Side-chain replacements in an antibody Fv modelled against YgiN

The target was the quinol monooxygenase YgiN from Roseateles, possibly represented by a single domain. The site comprised several strands and two loop regions, one rich in acidic residues, with helical residues at its margin.

Target sequence: MSEPAEVELYVYYKLAGAQRQAALAAFAAACQGLSEPRPRLLLRQDEDPATALETWMEIHTGPRAEQTEAALATALAPFVQGGQRHIERFVPLSPLTSA

Starting antibody Fv: VH: EVQLVQSGAEVKKPGASVKVSCKASGYTFTDAVFHWVRQAPGQGLEWIGYIRLNKGEITYRRKFQGRVTMTADTSTSTVYMELSSLRSEDTAVYYCARFVVSGSQLPQIYWGQGTLVTVSS VL: DVQVTQSPSSLSASVGDRVTITCRSSQSLYWFMGTHVLSWYLHKPGKAPQLLIYEASNRASGVPDRFSGSGSGTDFTLTISSLQPEDFATYYCQQTREFPLTFGQGTKVEIK

Predicted starting complex, target first:
Amino acid sequence: MSEPAEVELYVYYKLAGAQRQAALAAFAAACQGLSEPRPRLLLRQDEDPATALETWMEIHTGPRAEQTEAALATALAPFVQGGQRHIERFVPLSPLTSA
Amino acid sequence: EVQLVQSGAEVKKPGASVKVSCKASGYTFTDAVFHWVRQAPGQGLEWIGYIRLNKGEITYRRKFQGRVTMTADTSTSTVYMELSSLRSEDTAVYYCARFVVSGSQLPQIYWGQGTLVTVSS
Amino acid sequence: DVQVTQSPSSLSASVGDRVTITCRSSQSLYWFMGTHVLSWYLHKPGKAPQLLIYEASNRASGVPDRFSGSGSGTDFTLTISSLQPEDFATYYCQQTREFPLTFGQGTKVEIK
Repeated sequence: MSEPAEVELYVYYKLAGAQRQAALAAFAAACQGLSEPRPRLLLRQDEDPATALETWMEIHTGPRAEQTEAALATALAPFVQGGQRHIERFVPLSPLTSA
Repeated sequence: EVQLVQSGAEVKKPGASVKVSCKASGYTFTDAVFHWVRQAPGQGLEWIGYIRLNKGEITYRRKFQGRVTMTADTSTSTVYMELSSLRSEDTAVYYCARFVVSGSQLPQIYWGQGTLVTVSS
Repeated sequence: DVQVTQSPSSLSASVGDRVTITCRSSQSLYWFMGTHVLSWYLHKPGKAPQLLIYEASNRASGVPDRFSGSGSGTDFTLTISSLQPEDFATYYCQQTREFPLTFGQGTKVEIK
């Protein structure tokens, strides 16, 4: 029997560039308590022109994606502007196959 | 509370320079982005440029490049905007503005009271 | 450069009226995840500008509920649901998607 496709969470927020190192430390510390796969962390190449805020993206995959997202939400709460984490939920599309 | 206090009104002749100061108080000066905006009589708001203190980054609107210099003095918590080769069309009220970004708080913007610069021929 | 154009340039209204001001950008102001980097300011003579709306639809701290922003892409709207005496002013949109940061030409809201 085939397994159901796992949900992937794409999480976006803004934070102050001056806090980048402290936020990375909090991210890393939270990840030490997590099962594989670890969330990916991406930085948008341009900053907000008015405020110089950075935009980060987390990508959570695997059977514990919701648990890893919750852990990172807690760990990064002191840094995320306005407490605003934007979350989009995806599942992988499989190539069409005959069953 | 963050407060921005600008230097007083100035009257200049064409060809001169003006240096407007903007003193910040009530908060840490070092991690800030300051913008300069002006309004000429009967006109709308015009962005001049910005200075980001912790990275030393400066961006000017192209029409002012070569005539504007933005600097900061951290010992006095003051940012400056100097505009040279003044023309009558530079007559305006000049504003400094600061975004404050701290922790998880929503961004806040604070404005100076404005500095009238008059360029009379 | 990104240009933003407001409409109308001026309007006359009475206290209690619903006022709508539009802002059109020459390029999309889409930033990320449905956010659009457009701000609205209120400006009265002799006073500093006051931020009303950031990221197209978010009210700034202390801004009354009668102010709302909407729109996406290139077309944005500021709405004042019930105009108050203190709302007679000039309103500016500003794009902050890319340098140079540019303001609209302004919309003057006057007493009818």

All structures and effects on binding described here were computed, and none was measured. Binder residues carry the prefix H: or L: for the heavy or light chain, and target residues carry none. Numbering runs sequentially along each chain and follows no antibody scheme. Each round modified the running best, initially the starting design, and its replacements were kept only if the prediction improved.

The first round made H:Y50->P in CDR-H2, where the tyrosine had grazed P49. Predicted affinity stayed about level, and the starting design remained the running best. Proline made no steady contact, while backbone hydrogen bonds appeared from H:G103 to Q19 and from L:M33 to Y12. The tyrosine ring therefore seemed dispensable.

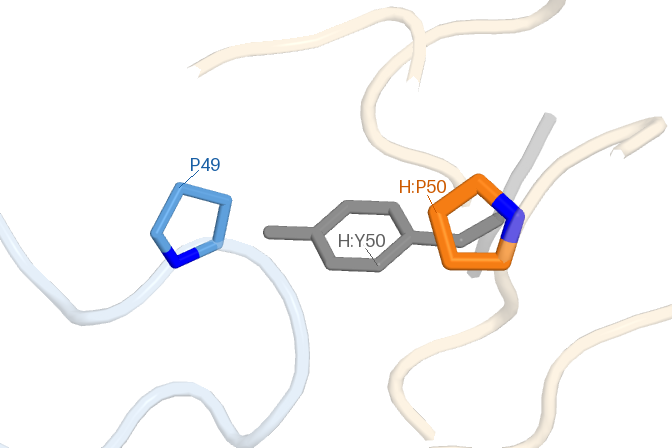
H:Y50->P is shown beside P49, with the old side chain gray, the new one orange and the target blue. These views use one predicted model apiece and draw its polar contacts as dashes; the text counts only contacts that most of the models share.

Round 2 combined L:W31->P and L:F32->M in CDR-L1. The tryptophan had lain against R44 and the stretch from D46 to P49, its backbone hydrogen-bonded to R44, and the phenylalanine against Y12 and T55. With this pair, the Fv ended up binding far worse in the prediction. No reliable pose emerged, but lost aromatic surface and a backbone constrained by proline were both plausible causes.

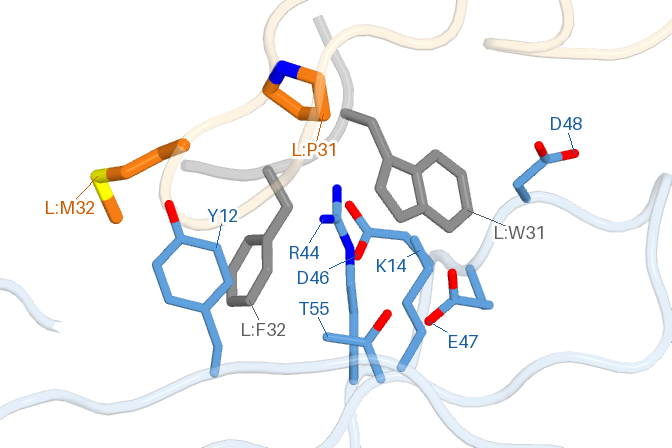
L:W31->P and L:F32->M are shown with Y12, R44, D46 to D48 and T55.

Round 3 made L:W31->Y alone, at the same contact with R44 and the acidic loop. Here, predicted binding became far worse. The complex could not be placed with confidence, suggesting that a smaller aromatic ring substituted poorly for the broad indole.

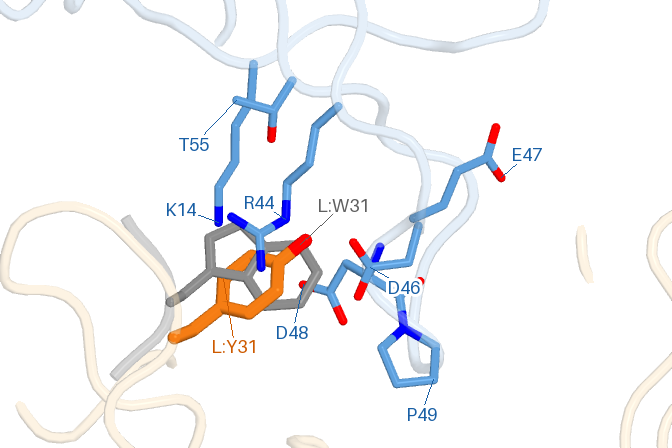
L:W31->Y is shown with K14, R44, D46 to P49 and T55.

Round 4 paired H:S104->T in CDR-H3 with L:R97->K in CDR-L3. The serine had formed backbone hydrogen bonds with P78 and G82, and the arginine had sat near the like-charged R44. Predicted affinity diminished relative to the running best, and the pose was uncertain. Lysine preserved the positive charge, while the branching of threonine might have disturbed the backbone pairing.

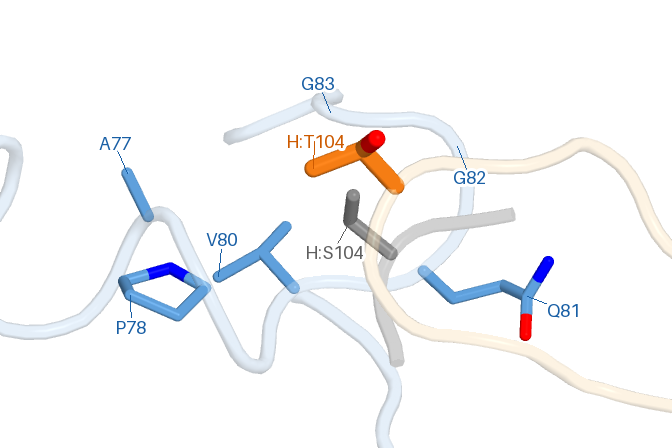
H:S104->T is shown with A77, P78 and V80 to G83.

Round 5 changed the same residues, beside P78 and R44 respectively, through H:S104->F and L:R97->N. This variant ended up with far worse predicted binding and no dependable pose. A bulky ring may have crowded the target loop, although its effect could not be separated from the loss of arginine.

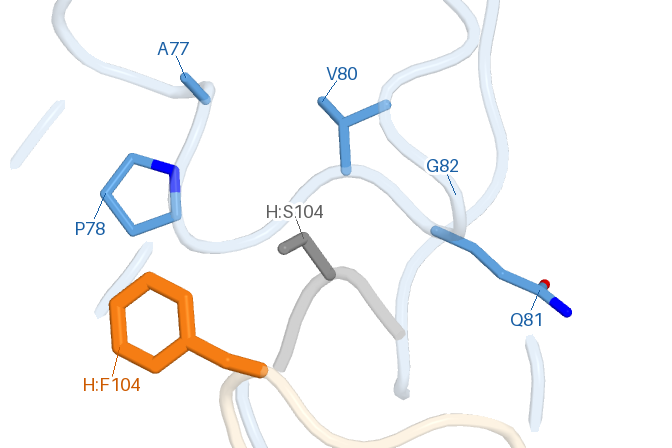
H:S104->F is shown with A77, P78 and V80 to G82.

Round 6 introduced H:N54->K, H:Q105->N and L:F99->I. H:N54 had lacked a steady contact, H:Q105 had brushed Q81 and G82, and L:F99 had rested on P49. Modelled binding became far worse. Removing a ring that suited the flat face of proline may have contributed, but no trustworthy structure was available to show it.

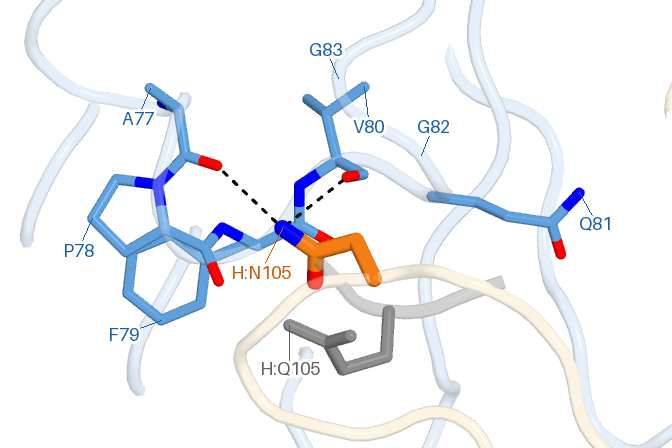
H:Q105->N is shown with the stretch from A77 to G83.

Round 7 made H:D31->T, H:H35->Y and H:R52->V. H:D31 had just reached A18, H:H35 had packed against A50 and hydrogen-bonded to its backbone, and H:R52 had touched A52 and formed a salt bridge with E47. Predicted affinity fell sharply, leaving the pose unresolved. Crowding at A50 and loss of the charge pair were possible reasons.

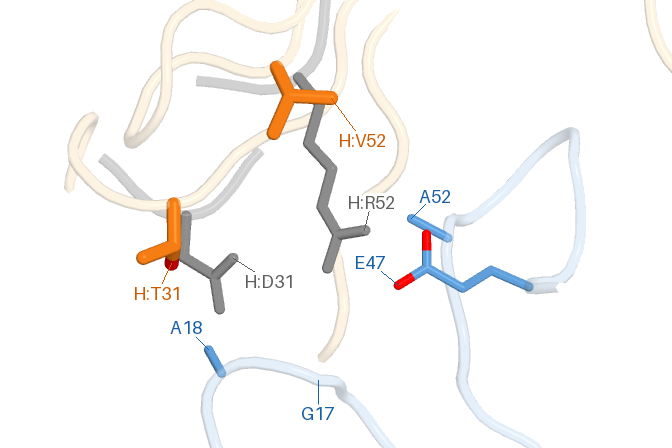
H:D31->T and H:R52->V are laid onto the earlier design's pose, near G17, A18, E47 and A52.

Round 8 combined H:R52->E, at the salt bridge with E47, and H:Q105->V, at the edge of Q81 and G82. The Fv was predicted to end up binding worse, with no settled orientation. Glutamate would be expected to repel E47, but the valine could also have accounted for the decline.

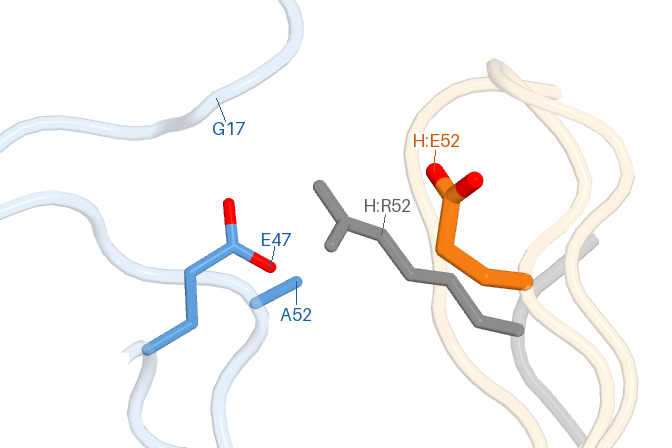
H:R52->E is shown with G17, E47 and A52.

Round 9 altered neighbouring contacts on A50 and P49 through H:H35->M and L:F99->L, respectively. For this pair, computed binding became far worse and the geometry was unreliable. Flexible aliphatic chains probably fitted this loop less well than rings, and methionine could not reproduce the histidine's hydrogen bond.

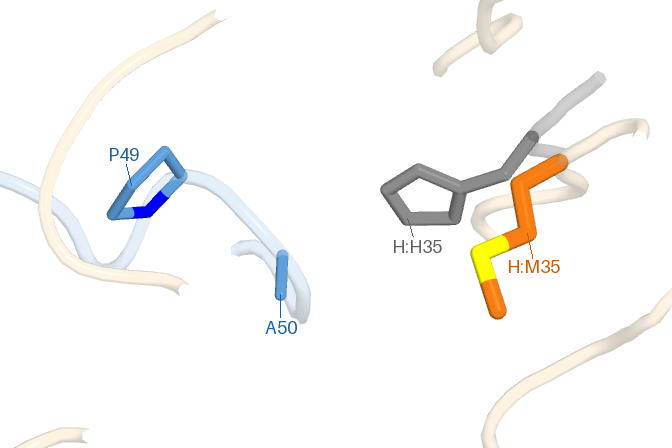
H:H35->M is shown with P49 and A50.

Round 10 isolated H:Q105->V, where glutamine had only skimmed Q81 and G82. Predicted affinity diminished, and no credible pose was obtained. Such marginal contacts did not explain the loss. The result did leave the separate cost of the charge reversal in round 8 unproven.

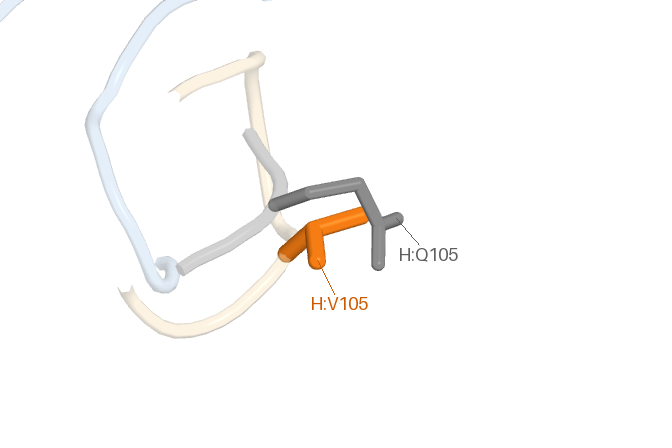
H:Q105->V is shown with no target residue close enough to be drawn.

Round 11 made L:F32->H at the contact with Y12 and T55. The Fv ended up binding worse in the model, and its placement was doubtful. The smaller, more polar imidazole presumably packed less well than a phenyl ring.

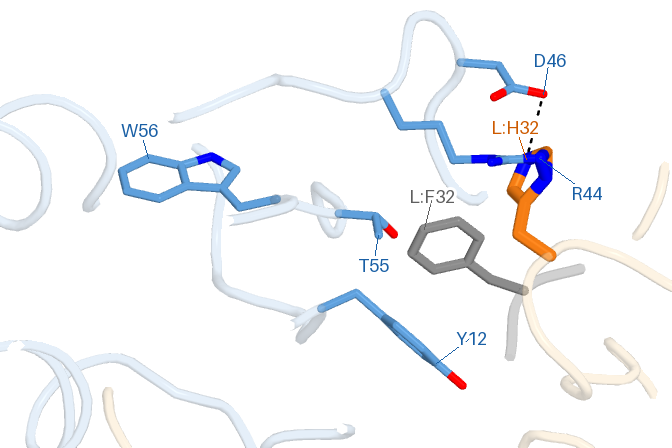
L:F32->H is shown with Y12, R44, D46, T55 and W56.

Round 12 made H:S104->N, where serine had engaged P78 and G82 through its backbone. Predicted binding improved, and the variant became the running best. Asparagine kept those bonds, hydrogen-bonded to the backbone of A77 and packed against P78 and F79, while L:W31 gained contact with K14. The amide apparently reached a backbone group that the shorter serine could not.

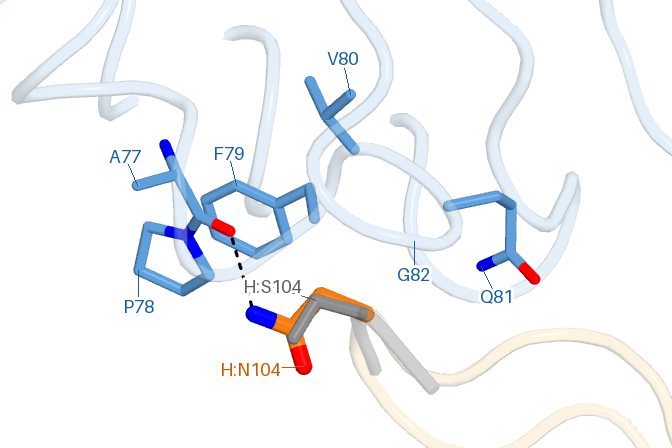
H:S104->N is shown with the stretch from A77 to G82.

Round 13 joined H:F99->Y in CDR-H3 with L:W31->Y. The phenylalanine had covered A50 and T51, while the tryptophan had spanned K14, R44 and the acidic loop and hydrogen-bonded to T55. Predicted affinity diminished against the running best. H:Y99 kept the same partners. L:Y31 hydrogen-bonded to R44, T55 and the backbone of D46 but packed only against R44, and H:N104 lost contact with F79. Read alongside round 3, this suggested that polar bonds could not make up for the indole's broad packing.

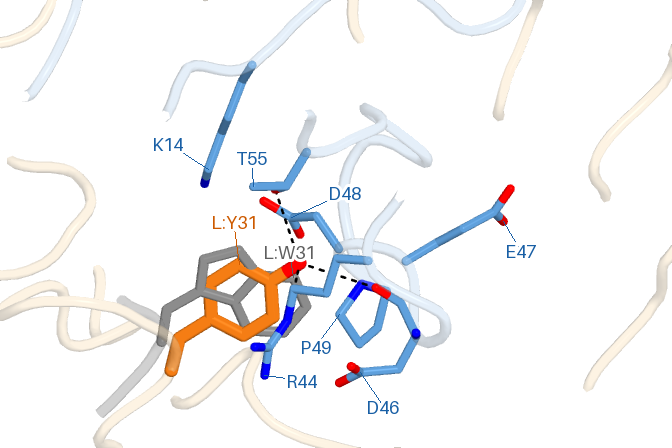
L:W31->Y is shown with K14, R44, D46 to P49 and T55.

Round 14 made H:N104->I, replacing the residue that bonded to A77, P78 and G82 and leaned on F79. The Fv ended up with far worse predicted binding and no reliable pose. Isoleucine lacks the amide and, like threonine, branches close to the backbone, so the position appeared to prefer a compact polar side chain without such branching.

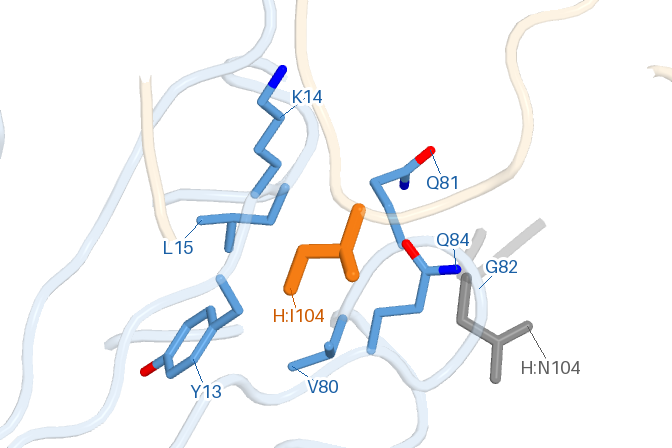
H:N104->I is laid onto the earlier design's pose, near Y13 to L15, V80 to G82 and Q84.

Round 15 combined H:V33->T and L:M33->L. The valine had lightly touched A50 to A52, and the methionine had lain across Y12, H86 and E88. In this case, predicted binding became worse. H:T33 gained a hydrogen bond to the backbone of A50, but L:L33 retained only Y12, and H:N104 lost F79. The shorter reach of leucine may have outweighed the new bond.

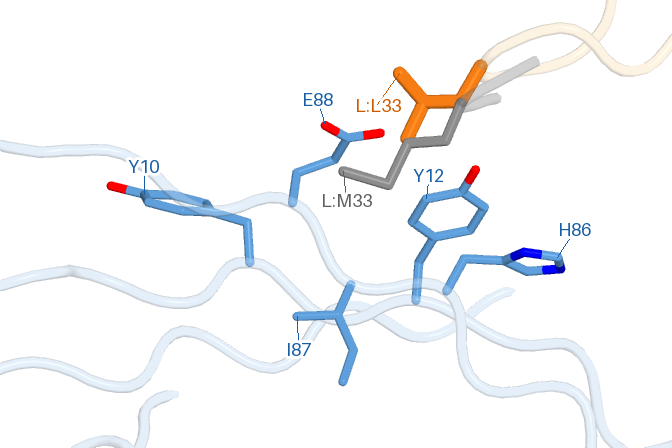
L:M33->L is shown with Y10, Y12 and H86 to E88.

Round 16 introduced H:D31->E, H:Y50->N and L:M33->F. The aspartate had grazed A18 and the tyrosine P49 and A52, while the methionine had covered Y12, H86 and E88. Predicted affinity improved greatly, and all three replacements entered the running best. H:E31 had no steady contact, but H:N50 hydrogen-bonded to the backbone of P49. L:F33 packed against I87 and E88 and bonded through its backbone to H86, and L:F32 gained Y13. Both a better fit to the strands and the new loop bond could have contributed, and neither was tested alone.

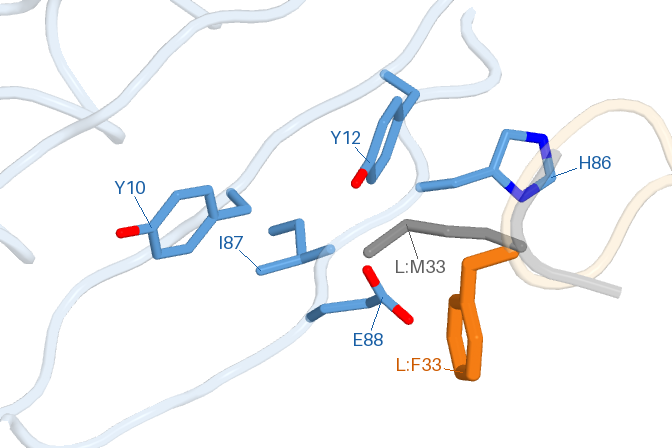
L:M33->F is shown with Y10, Y12 and H86 to E88.

Round 17 paired H:F99->Y, over A50 and T51, with H:L106->Y, where leucine had rested on G82. The Fv was predicted to end up binding better, and both replacements were carried forward. H:Y99 kept its partners, H:Y106 packed against T51, and H:P107 took over L53 from H:V101. L:F33 reached Y12 and L:N58 hydrogen-bonded to Q84, although H:N104 lost its backbone bond with P78 and L:R97 lost a salt bridge with D46. CDR-H3 may have settled more favourably around T51, but neither tyrosine could be credited separately.

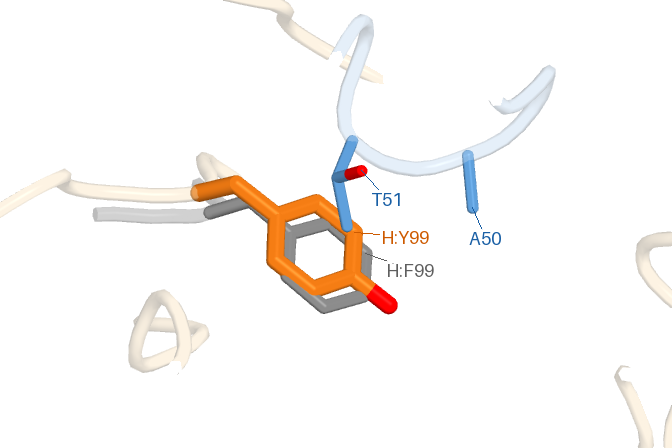
H:F99->Y is shown with A50 and T51.

Round 18 made H:E31->D, H:R52->N and H:Y106->P. In the running best, the glutamate had touched A18, the arginine E47 and A52, and the tyrosine T51. Predicted binding became far worse. H:D31 still met A18, but H:N52 formed no salt bridge and H:P106 merely brushed G82. Despite some new contacts elsewhere, CDR-H3 lost its packing against A16 and its bonds to Q19 and A77. The missing charge pair and a loop reshaped by proline were both plausible causes.

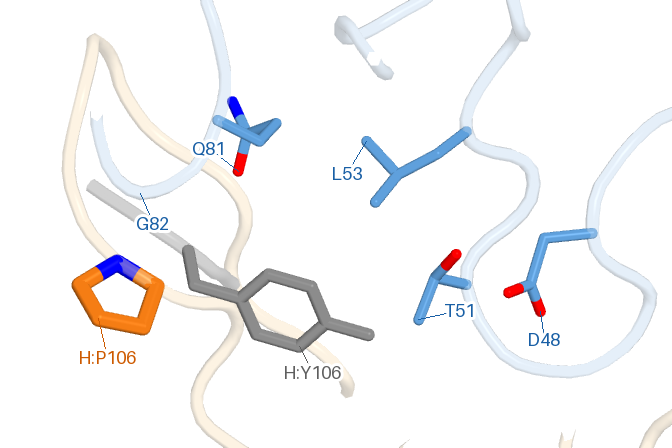
H:Y106->P is shown with D48, T51, L53, Q81 and G82.

The best design overall came from round 17 and was predicted to bind far better than the start, with a confidently modelled interface. It carried H:D31->E, H:Y50->N, H:F99->Y, H:S104->N, H:L106->Y and L:M33->F.

Final sequence: VH: EVQLVQSGAEVKKPGASVKVSCKASGYTFTEAVFHWVRQAPGQGLEWIGNIRLNKGEITYRRKFQGRVTMTADTSTSTVYMELSSLRSEDTAVYYCARYVVSGNQYPQIYWGQGTLVTVSS VL: DVQVTQSPSSLSASVGDRVTITCRSSQSLYWFFGTHVLSWYLHKPGKAPQLLIYEASNRASGVPDRFSGSGSGTDFTLTISSLQPEDFATYYCQQTREFPLTFGQGTKVEIK

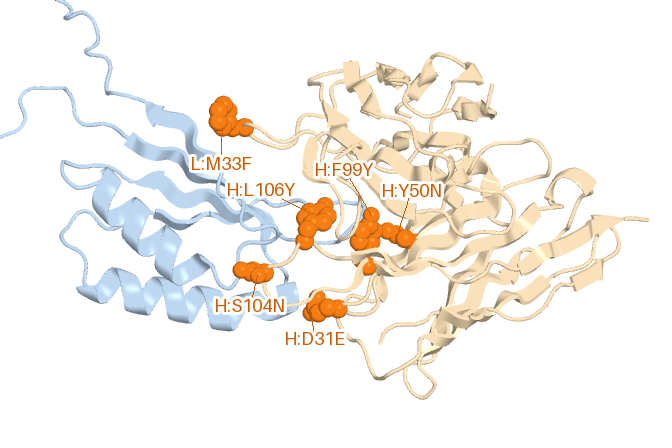
The whole final complex is shown with the target pale blue, the binder pale orange and the side chains that differ from the start as orange spheres.

Taken together, the predictions favoured an aromatic CDR-L1, with tryptophan at L:31 across K14, R44 and the acidic loop, and phenylalanine at L:32 against Y12 and T55. They also favoured asparagine at H:104, bonded to the backbone of A77, and glutamine over valine at H:105. These preferences were supported by single replacements. Combined replacements pointed less firmly to phenylalanine at L:33 on the strands, arginine at H:52 opposite E47, hydrogen-bonding side chains at H:35 and H:50 facing the backbone of A50 and P49, and aromatic rings at L:99, H:99 and H:106 over P49 to T51. The changes to avoid, on these predictions, were smaller side chains at L:31 and L:32, bulky hydrophobic or beta-branched ones at H:104 and, more tentatively, aliphatic substitutes for the rings around P49 to T51.